Client: The target is a DUF4258 domain-containing protein from Hyphomicrobiales, possibly just one domain of it.

Target sequence: MTPAKGAAFHFTNHALAMMAERSIAREWVERTLLEPEHVEPDPRHAAVLRAFRPLPERDGRVLRVVYRHVDTHFHVITMFLDRGRSK

My starting minibinder: QPERDREELEDLHIAQREEFEEYLPGLPSEFERVFARALSRGDVAPLVRFFREHAPSDLSADDQRRFDRAAGSFERQFERLLRRYRRRRAQ

Predicted structure:
């Protein structure tokens, strides 16, 4: 039962609601944050990052996770399947 | 408590901007000014006017419904947070 060494995640109330509404599994979000295909900063908020990863569970559609680091935690702000990366 | 409320508003602002950019990539700079005005006044009215004045007219029916839902949801969430912030300040 001892927690494994690793990243900790905090989800805002909005992020939790979006996971439920959009049927996005928490483990998909965690995987995207831990092993992203691409990470870029939000040009308007230097501390805010966008992580991107294709999801095999969703036919390769790209999940975008918007987050910031708070101490040693990922602070998850929102997420959605990215329309702009799947053409 | 007031610091936490400010952080929650900032996170909501970021979330809604990201979601609107998916539909209307030309909106972000004007949106920022309107958001700042609404926050400064403690009033949702500037945001309501913004979405009314900039409602896209050339989206598919599905995308129009998604845009309207996102705008309404943002307005309600923002107003709820502002009311909570004001109530705590008045105590």
């Amino acid at each position: 039962m001892t927690p494994a060494k690793g990243a900790a995640f905090h989800f805002t109330n909005h992020a939790l609601a979006m996971m439920a509404e959009r049927s996005i599994a928490r483990e998909w979000v965690e995987r995207t944050l831990l092993e992203p295909e691409h990470v870029e900063p939000d040009p308007r908020h230097a501390a805010v990052l966008r992580a991107f990863r294709p999801l095999p569970e969703r036919d390769g559609r790209v999940l975008r996770v918007v987050y910031r680091h708070v101490d040693t935690h990922f602070h998850v702000i929102t997420m959605f399947l990215d329309r702009g990366r799947s053409k | 408590q007031p610091e936490r409320d400010r952080e929650e508003l900032e996170d909501l602002h970021i979330a809604q901007r990201e979601e609107f950019e998916e539909y209307l990539p030309g909106l972000p700079s004007e949106f920022e000014r309107v958001f700042a005005r609404a926050l400064s006044r403690g009033d949702v009215a500037p945001l309501v006017r913004f979405f009314r004045e900039h409602a896209p007219s050339d989206l598919s029916a599905d995308d129009q419904r998604r845009f309207d839902r996102a705008a309404g949801s943002f307005e309600r969430q923002f107003e709820r947070l502002l009311r909570r912030y004001r109530r705590r300040r008045a105590q």

What is the site like?

Consultant: It spans helices, strands and loops, mixing arginines and histidines with hydrophobic residues such as V48, V66, I77 and F80. The binder meets it mainly through helix 1. All structures and outcomes here are computed, not measured, and real binding may differ.

Client: Binder Q77, in helix 4, hydrogen-bonds to target H14. Is Q77->S a help, a hindrance or neither?

Consultant: A predicted help, making this mutant the running best. Serine keeps the bond and also packs against H14, perhaps fitting more snugly.

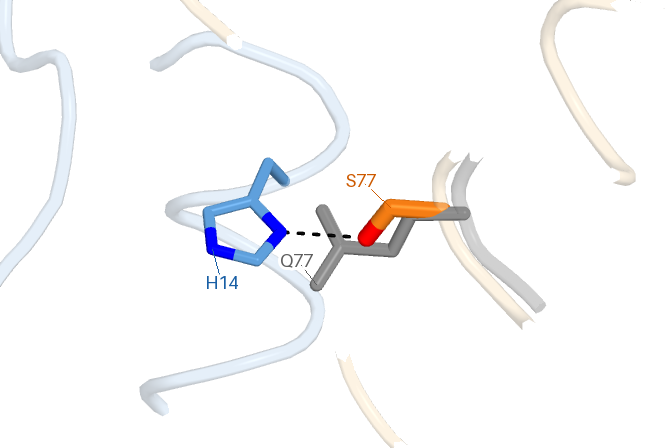
Q77->S beside target H14, old binder overlaid on the new pose, with the old side chain gray, the new orange and the target blue. In every panel, a dashed line is a polar contact in that particular model; the text follows the consensus of the predictions, so the two can differ.

Client: Binder E18, in helix 1, forms salt bridges with target R50 and R64, touches V66 and F80, and sits near the like-charged D42. Does E18->I weaken binding?

Consultant: No, predicted binding looks unaffected, so glutamate stays. Isoleucine retains only V66 and F80; relief from repulsion may offset the lost bridges.

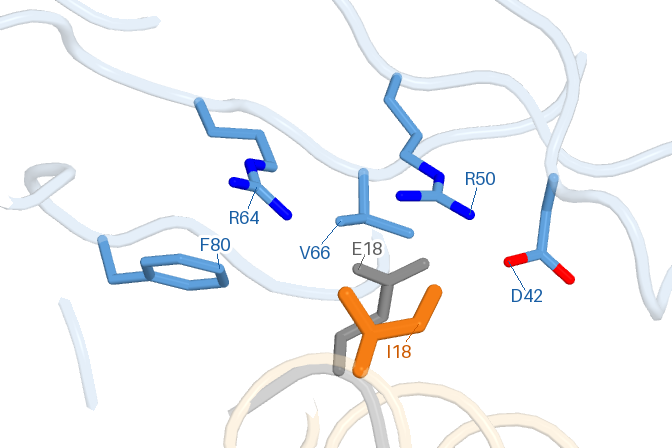
E18->I with target D42, R50, R64, V66 and F80.

Client: Binder E21, in helix 1, pairs with target R44. How does E21->L compare with the running best?

Consultant: It matches closely in predicted affinity and is not kept. Leucine finds no steady partner, suggesting that bridge adds little.

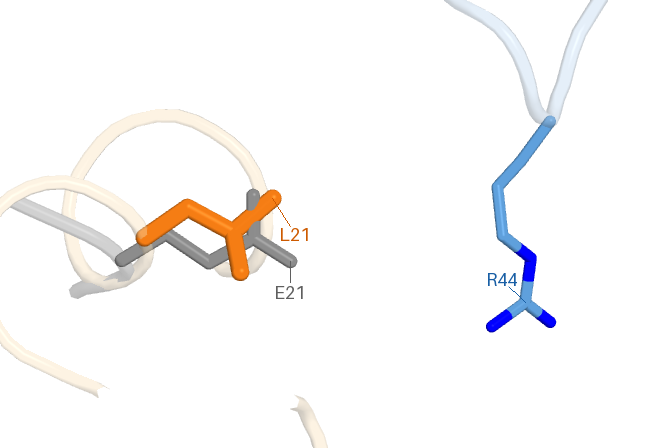
E21->L with target R44.

Client: Tell me whether E18->N, at the glutamate bridging target R50 and R64, affects binding.

Consultant: It seems to: predicted binding improves, and the mutation is kept. Asparagine hydrogen-bonds to target D42, R50 and R64, still touching V66 and F80. Its neutral amide probably suits both charges. Binder E21 also switches from target R44 to R50 and R64.

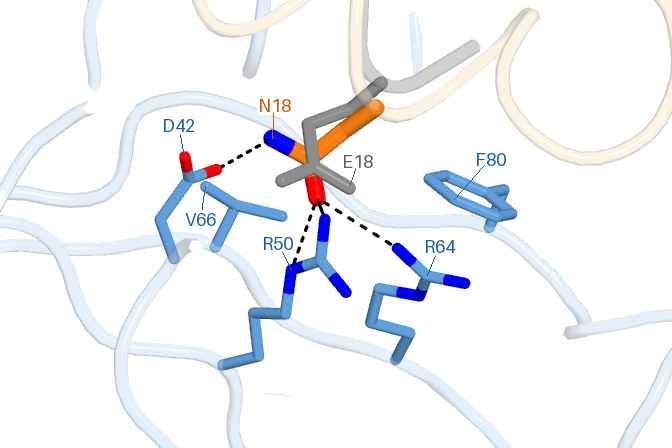
E18->N with target D42, R50, R64, V66 and F80.

Client: Binder G72, in helix 4, has no steady target contact. Is binding gained or reduced with G72->A?

Consultant: Neither, in the prediction. Alanine makes no lasting contact either, and glycine stays.

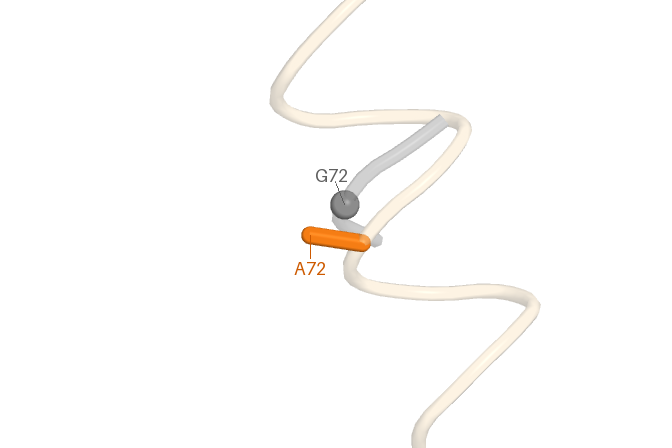
G72->A, with no target residue close enough to draw.

Client: Binder R76, in helix 4, forms a salt bridge with target E21. Your verdict on R76->L?

Consultant: A predicted hindrance, so it is dropped. Leucine loses the bridge and binder S77 stops packing against target H14, which may loosen this helix's hold.

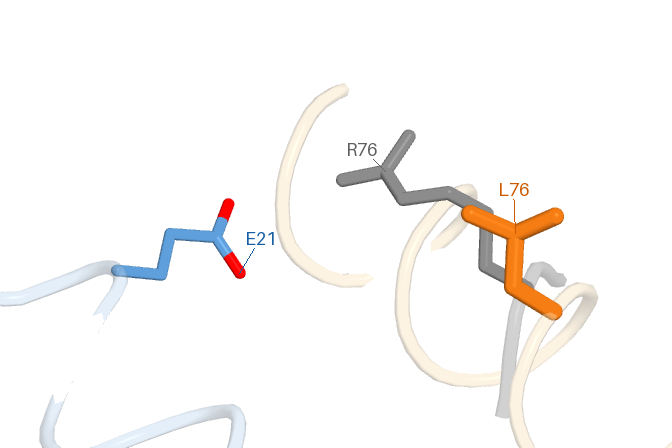
R76->L with target E21.

Client: Binder I14, in helix 1, rests against target H45, V48 and I77. Does I14->K weaken binding?

Consultant: Yes, greatly, as modelled; isoleucine stays. The mutant has no reliable placement on the target. Burying a charge in this largely hydrophobic patch is probably costly.

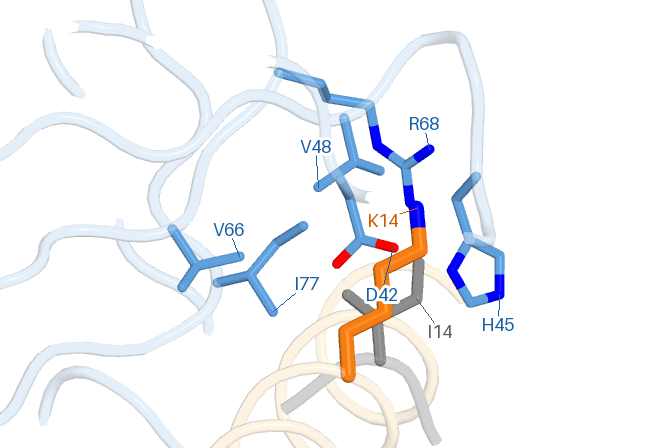
I14->K overlaid on the earlier pose, with target D42, H45, V48, V66, R68 and I77.

Client: Binder E22, in helix 1, touches target R83 and hydrogen-bonds to its backbone, near the like-charged D82. How does E22->G compare?

Consultant: It about equals the running best in predicted affinity and is not adopted. Glycine loses those contacts, but escaping the repulsion may compensate.

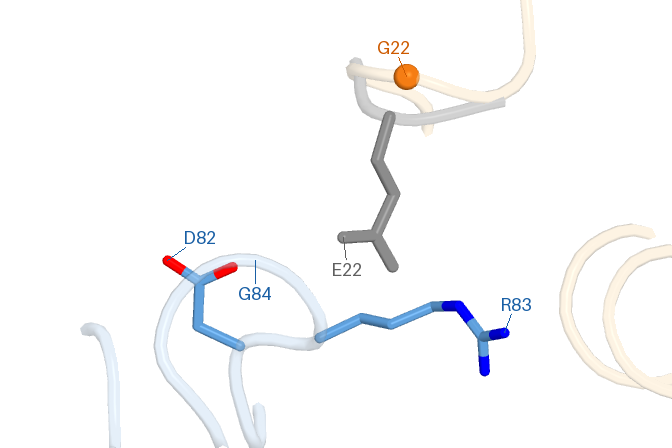
E22->G with target D82, R83 and G84.

Client: Binder S77 bonds to and packs against target H14. Does S77->T affect binding?

Consultant: It seems to: computed binding weakens, so serine stays. Threonine only grazes H14, and binder D11 loses target T12. The branched side chain may sit awkwardly here.

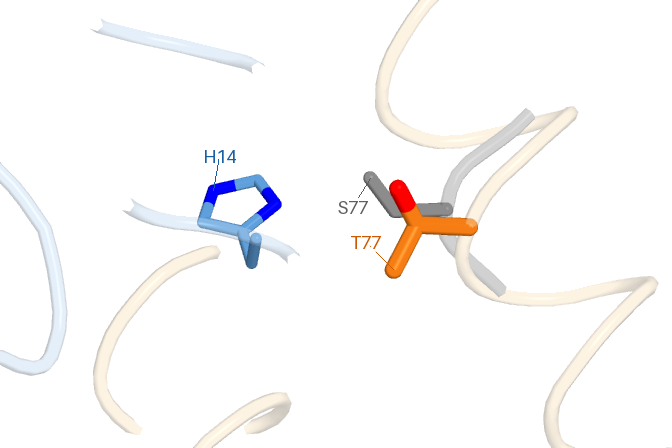
S77->T with target H14.

Client: Binder N18 hydrogen-bonds to target D42, R50 and R64. Is binding gained or reduced with N18->D?

Consultant: Reduced, by prediction, so asparagine stays. Aspartate bridges both arginines but loses target F80 and puts negative charge beside D42. With shape nearly unchanged, charge is the likely cause.

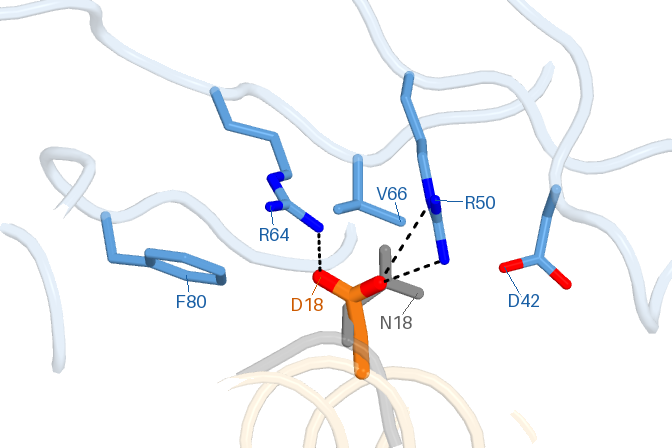
N18->D with target D42, R50, R64, V66 and F80.

Client: Back at the serine touching target H14, does S77->E help, hinder or neither?

Consultant: It is predicted to help and becomes the running best. Glutamate keeps the bond and the packing, although binder S73 and R76 lose contacts with the target. A carboxylate may partner the histidine better.

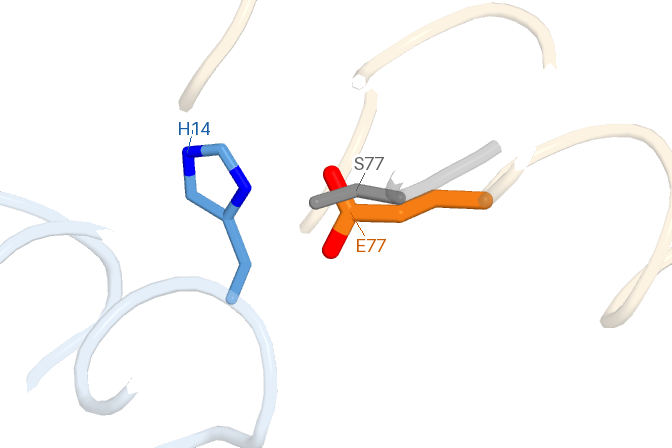
S77->E with target H14.

Client: Binder P28, in helix 2, makes no lasting target contact. Does P28->G weaken binding?

Consultant: Yes, in the prediction, so proline stays. Glycine has no steady partner either, so contacts don't explain it; added backbone flexibility might.

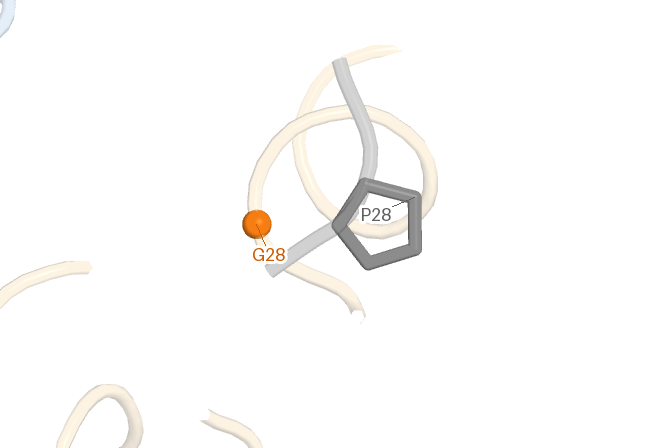
P28->G, with no target residue close enough to draw.

Client: Binder N18 links target D42 and two arginines. How does N18->K compare with the running best?

Consultant: Its predicted affinity falls far short, and it is discarded. Lysine pairs with D42 but loses target R64 and V66, and is probably repelled by R50. Binder E21 loses its R50 bridge too.

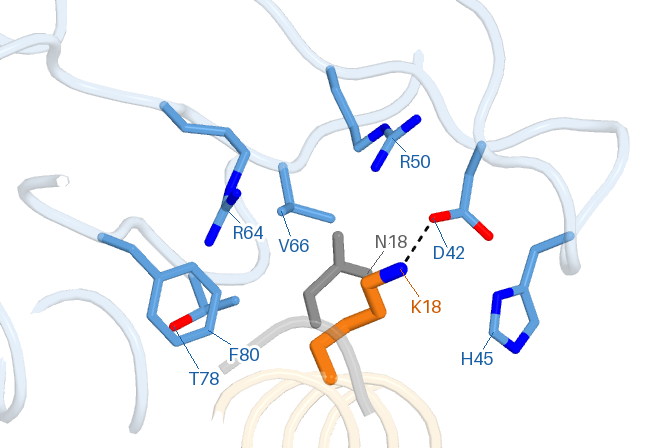
N18->K with target D42, H45, R50, R64, V66, T78 and F80.

Client: Binder G72 still lacks a steady partner. Tell me whether G72->A affects binding in the current design.

Consultant: It doesn't appear to in the prediction. Alanine again adds no contact and is not kept.

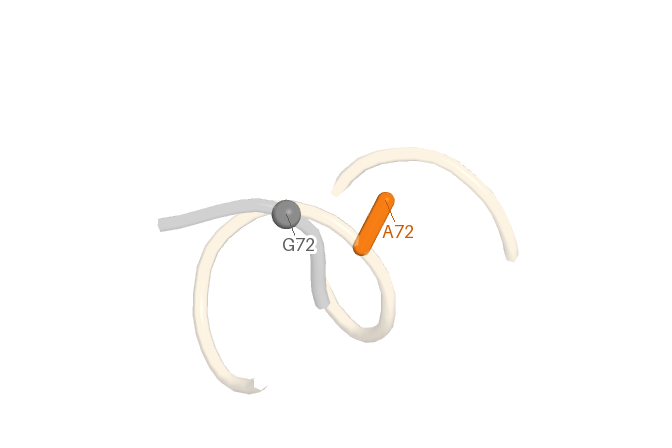
G72->A, with no target residue near enough to show.

Client: Binder E21 now bridges target R50 and R64. Is binding gained or reduced with E21->L?

Consultant: Sharply reduced, as computed; glutamate stays. Leucine loses both bridges. The mutation was harmless earlier, probably because binder E18 then paired with those arginines, a job E21 has inherited.

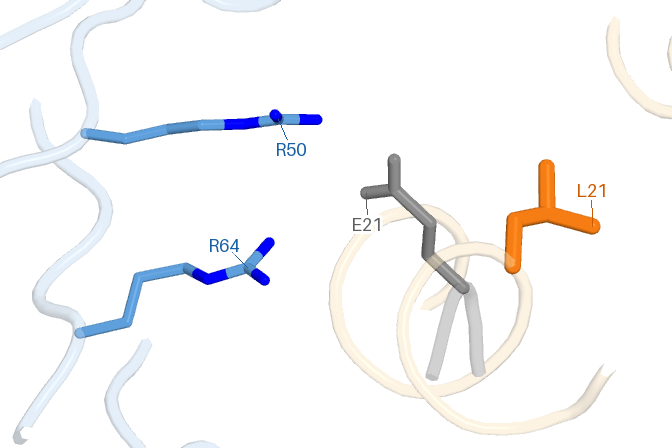
E21->L with target R50 and R64.

Client: Binder L12, in helix 1, leans on target H14. What is your verdict on L12->I?

Consultant: A large predicted hindrance, so leucine stays. Isoleucine loses H14, and binder E8 loses its hydrogen bond to target N13. Branching nearer the backbone probably spoils the fit.

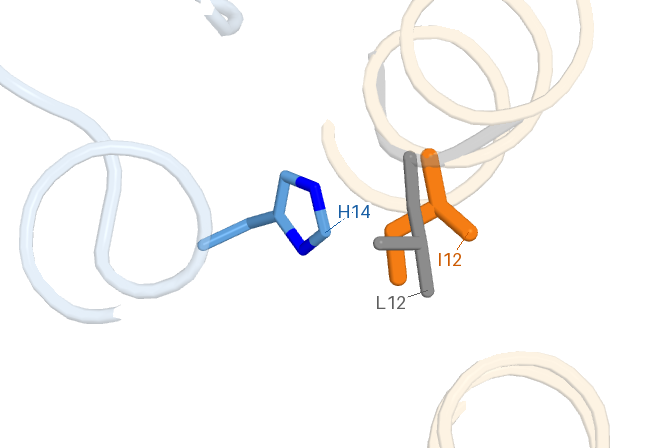
L12->I with target H14.

Client: Binder E19, in helix 1, hydrogen-bonds to target H14 and T78, bridges R22 and touches F80. Does E19->Y weaken binding?

Consultant: No, it greatly strengthens predicted binding and is carried forward. Tyrosine packs against target M18 and F80 and hydrogen-bonds to R22, while binder A15 regains target H14 and binder P28 reaches target R44. The ring likely covers hydrophobic surface while keeping a polar tip.

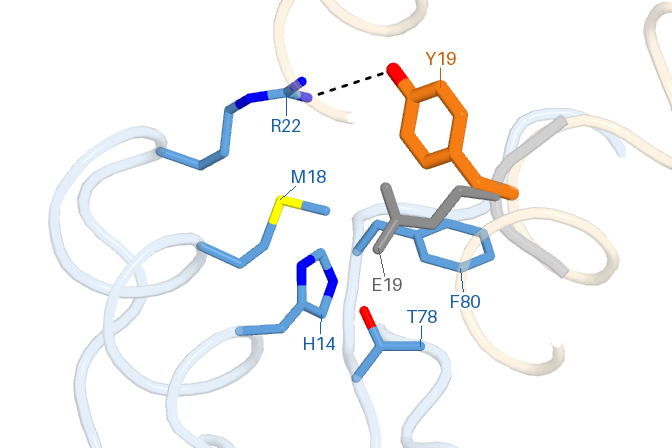
E19->Y with target H14, M18, R22, T78 and F80.

Client: Binder E32, in helix 2, only brushes target R44 and H45. How does E32->Q compare?

Consultant: It falls short of the running best in predicted affinity and is dropped. Glutamine's contact is equally faint, and binder Y19 loses its bond to target R22. Weaker long-range attraction to the basic site is a possible cause.

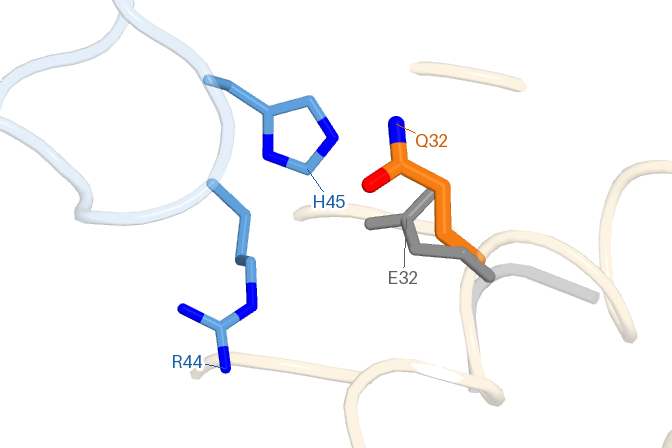
E32->Q with target R44 and H45.

Client: Which design is best overall?

Consultant: The one carrying E18->N, E19->Y and Q77->E, predicted to bind far better than the start: QPERDREELEDLHIAQRNYFEEYLPGLPSEFERVFARALSRGDVAPLVRFFREHAPSDLSADDQRRFDRAAGSFEREFERLLRRYRRRRAQ

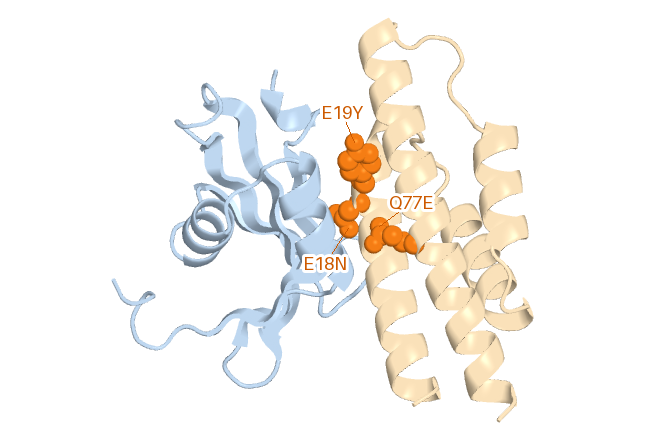
The final complex, target pale blue and binder pale orange, with side chains that differ from the start as orange spheres.

Client: What does this target want from a binder?

Consultant: The predictions favor a binder whose helix 1 alternates hydrophobic packing with matched polar groups. It needs hydrophobic I14 against target H45, V48 and I77, and leucine at binder position 12 against target H14. Binder position 18 prefers a neutral amide between target D42, R50 and R64, with an acid at binder position 21 pairing with those arginines. Tyrosine at binder position 19 serves target M18, F80 and R22. In helix 4, glutamate at binder position 77 suits target H14.

The predictions also favor retaining binder P28, E32 and R76, while binder positions 22 and 72 tolerate the changes tried. In the binder, avoid lysine at 14 or 18, aspartate at 18, isoleucine at 12, threonine at 77, and removing the acid at 21 once 18 is neutral.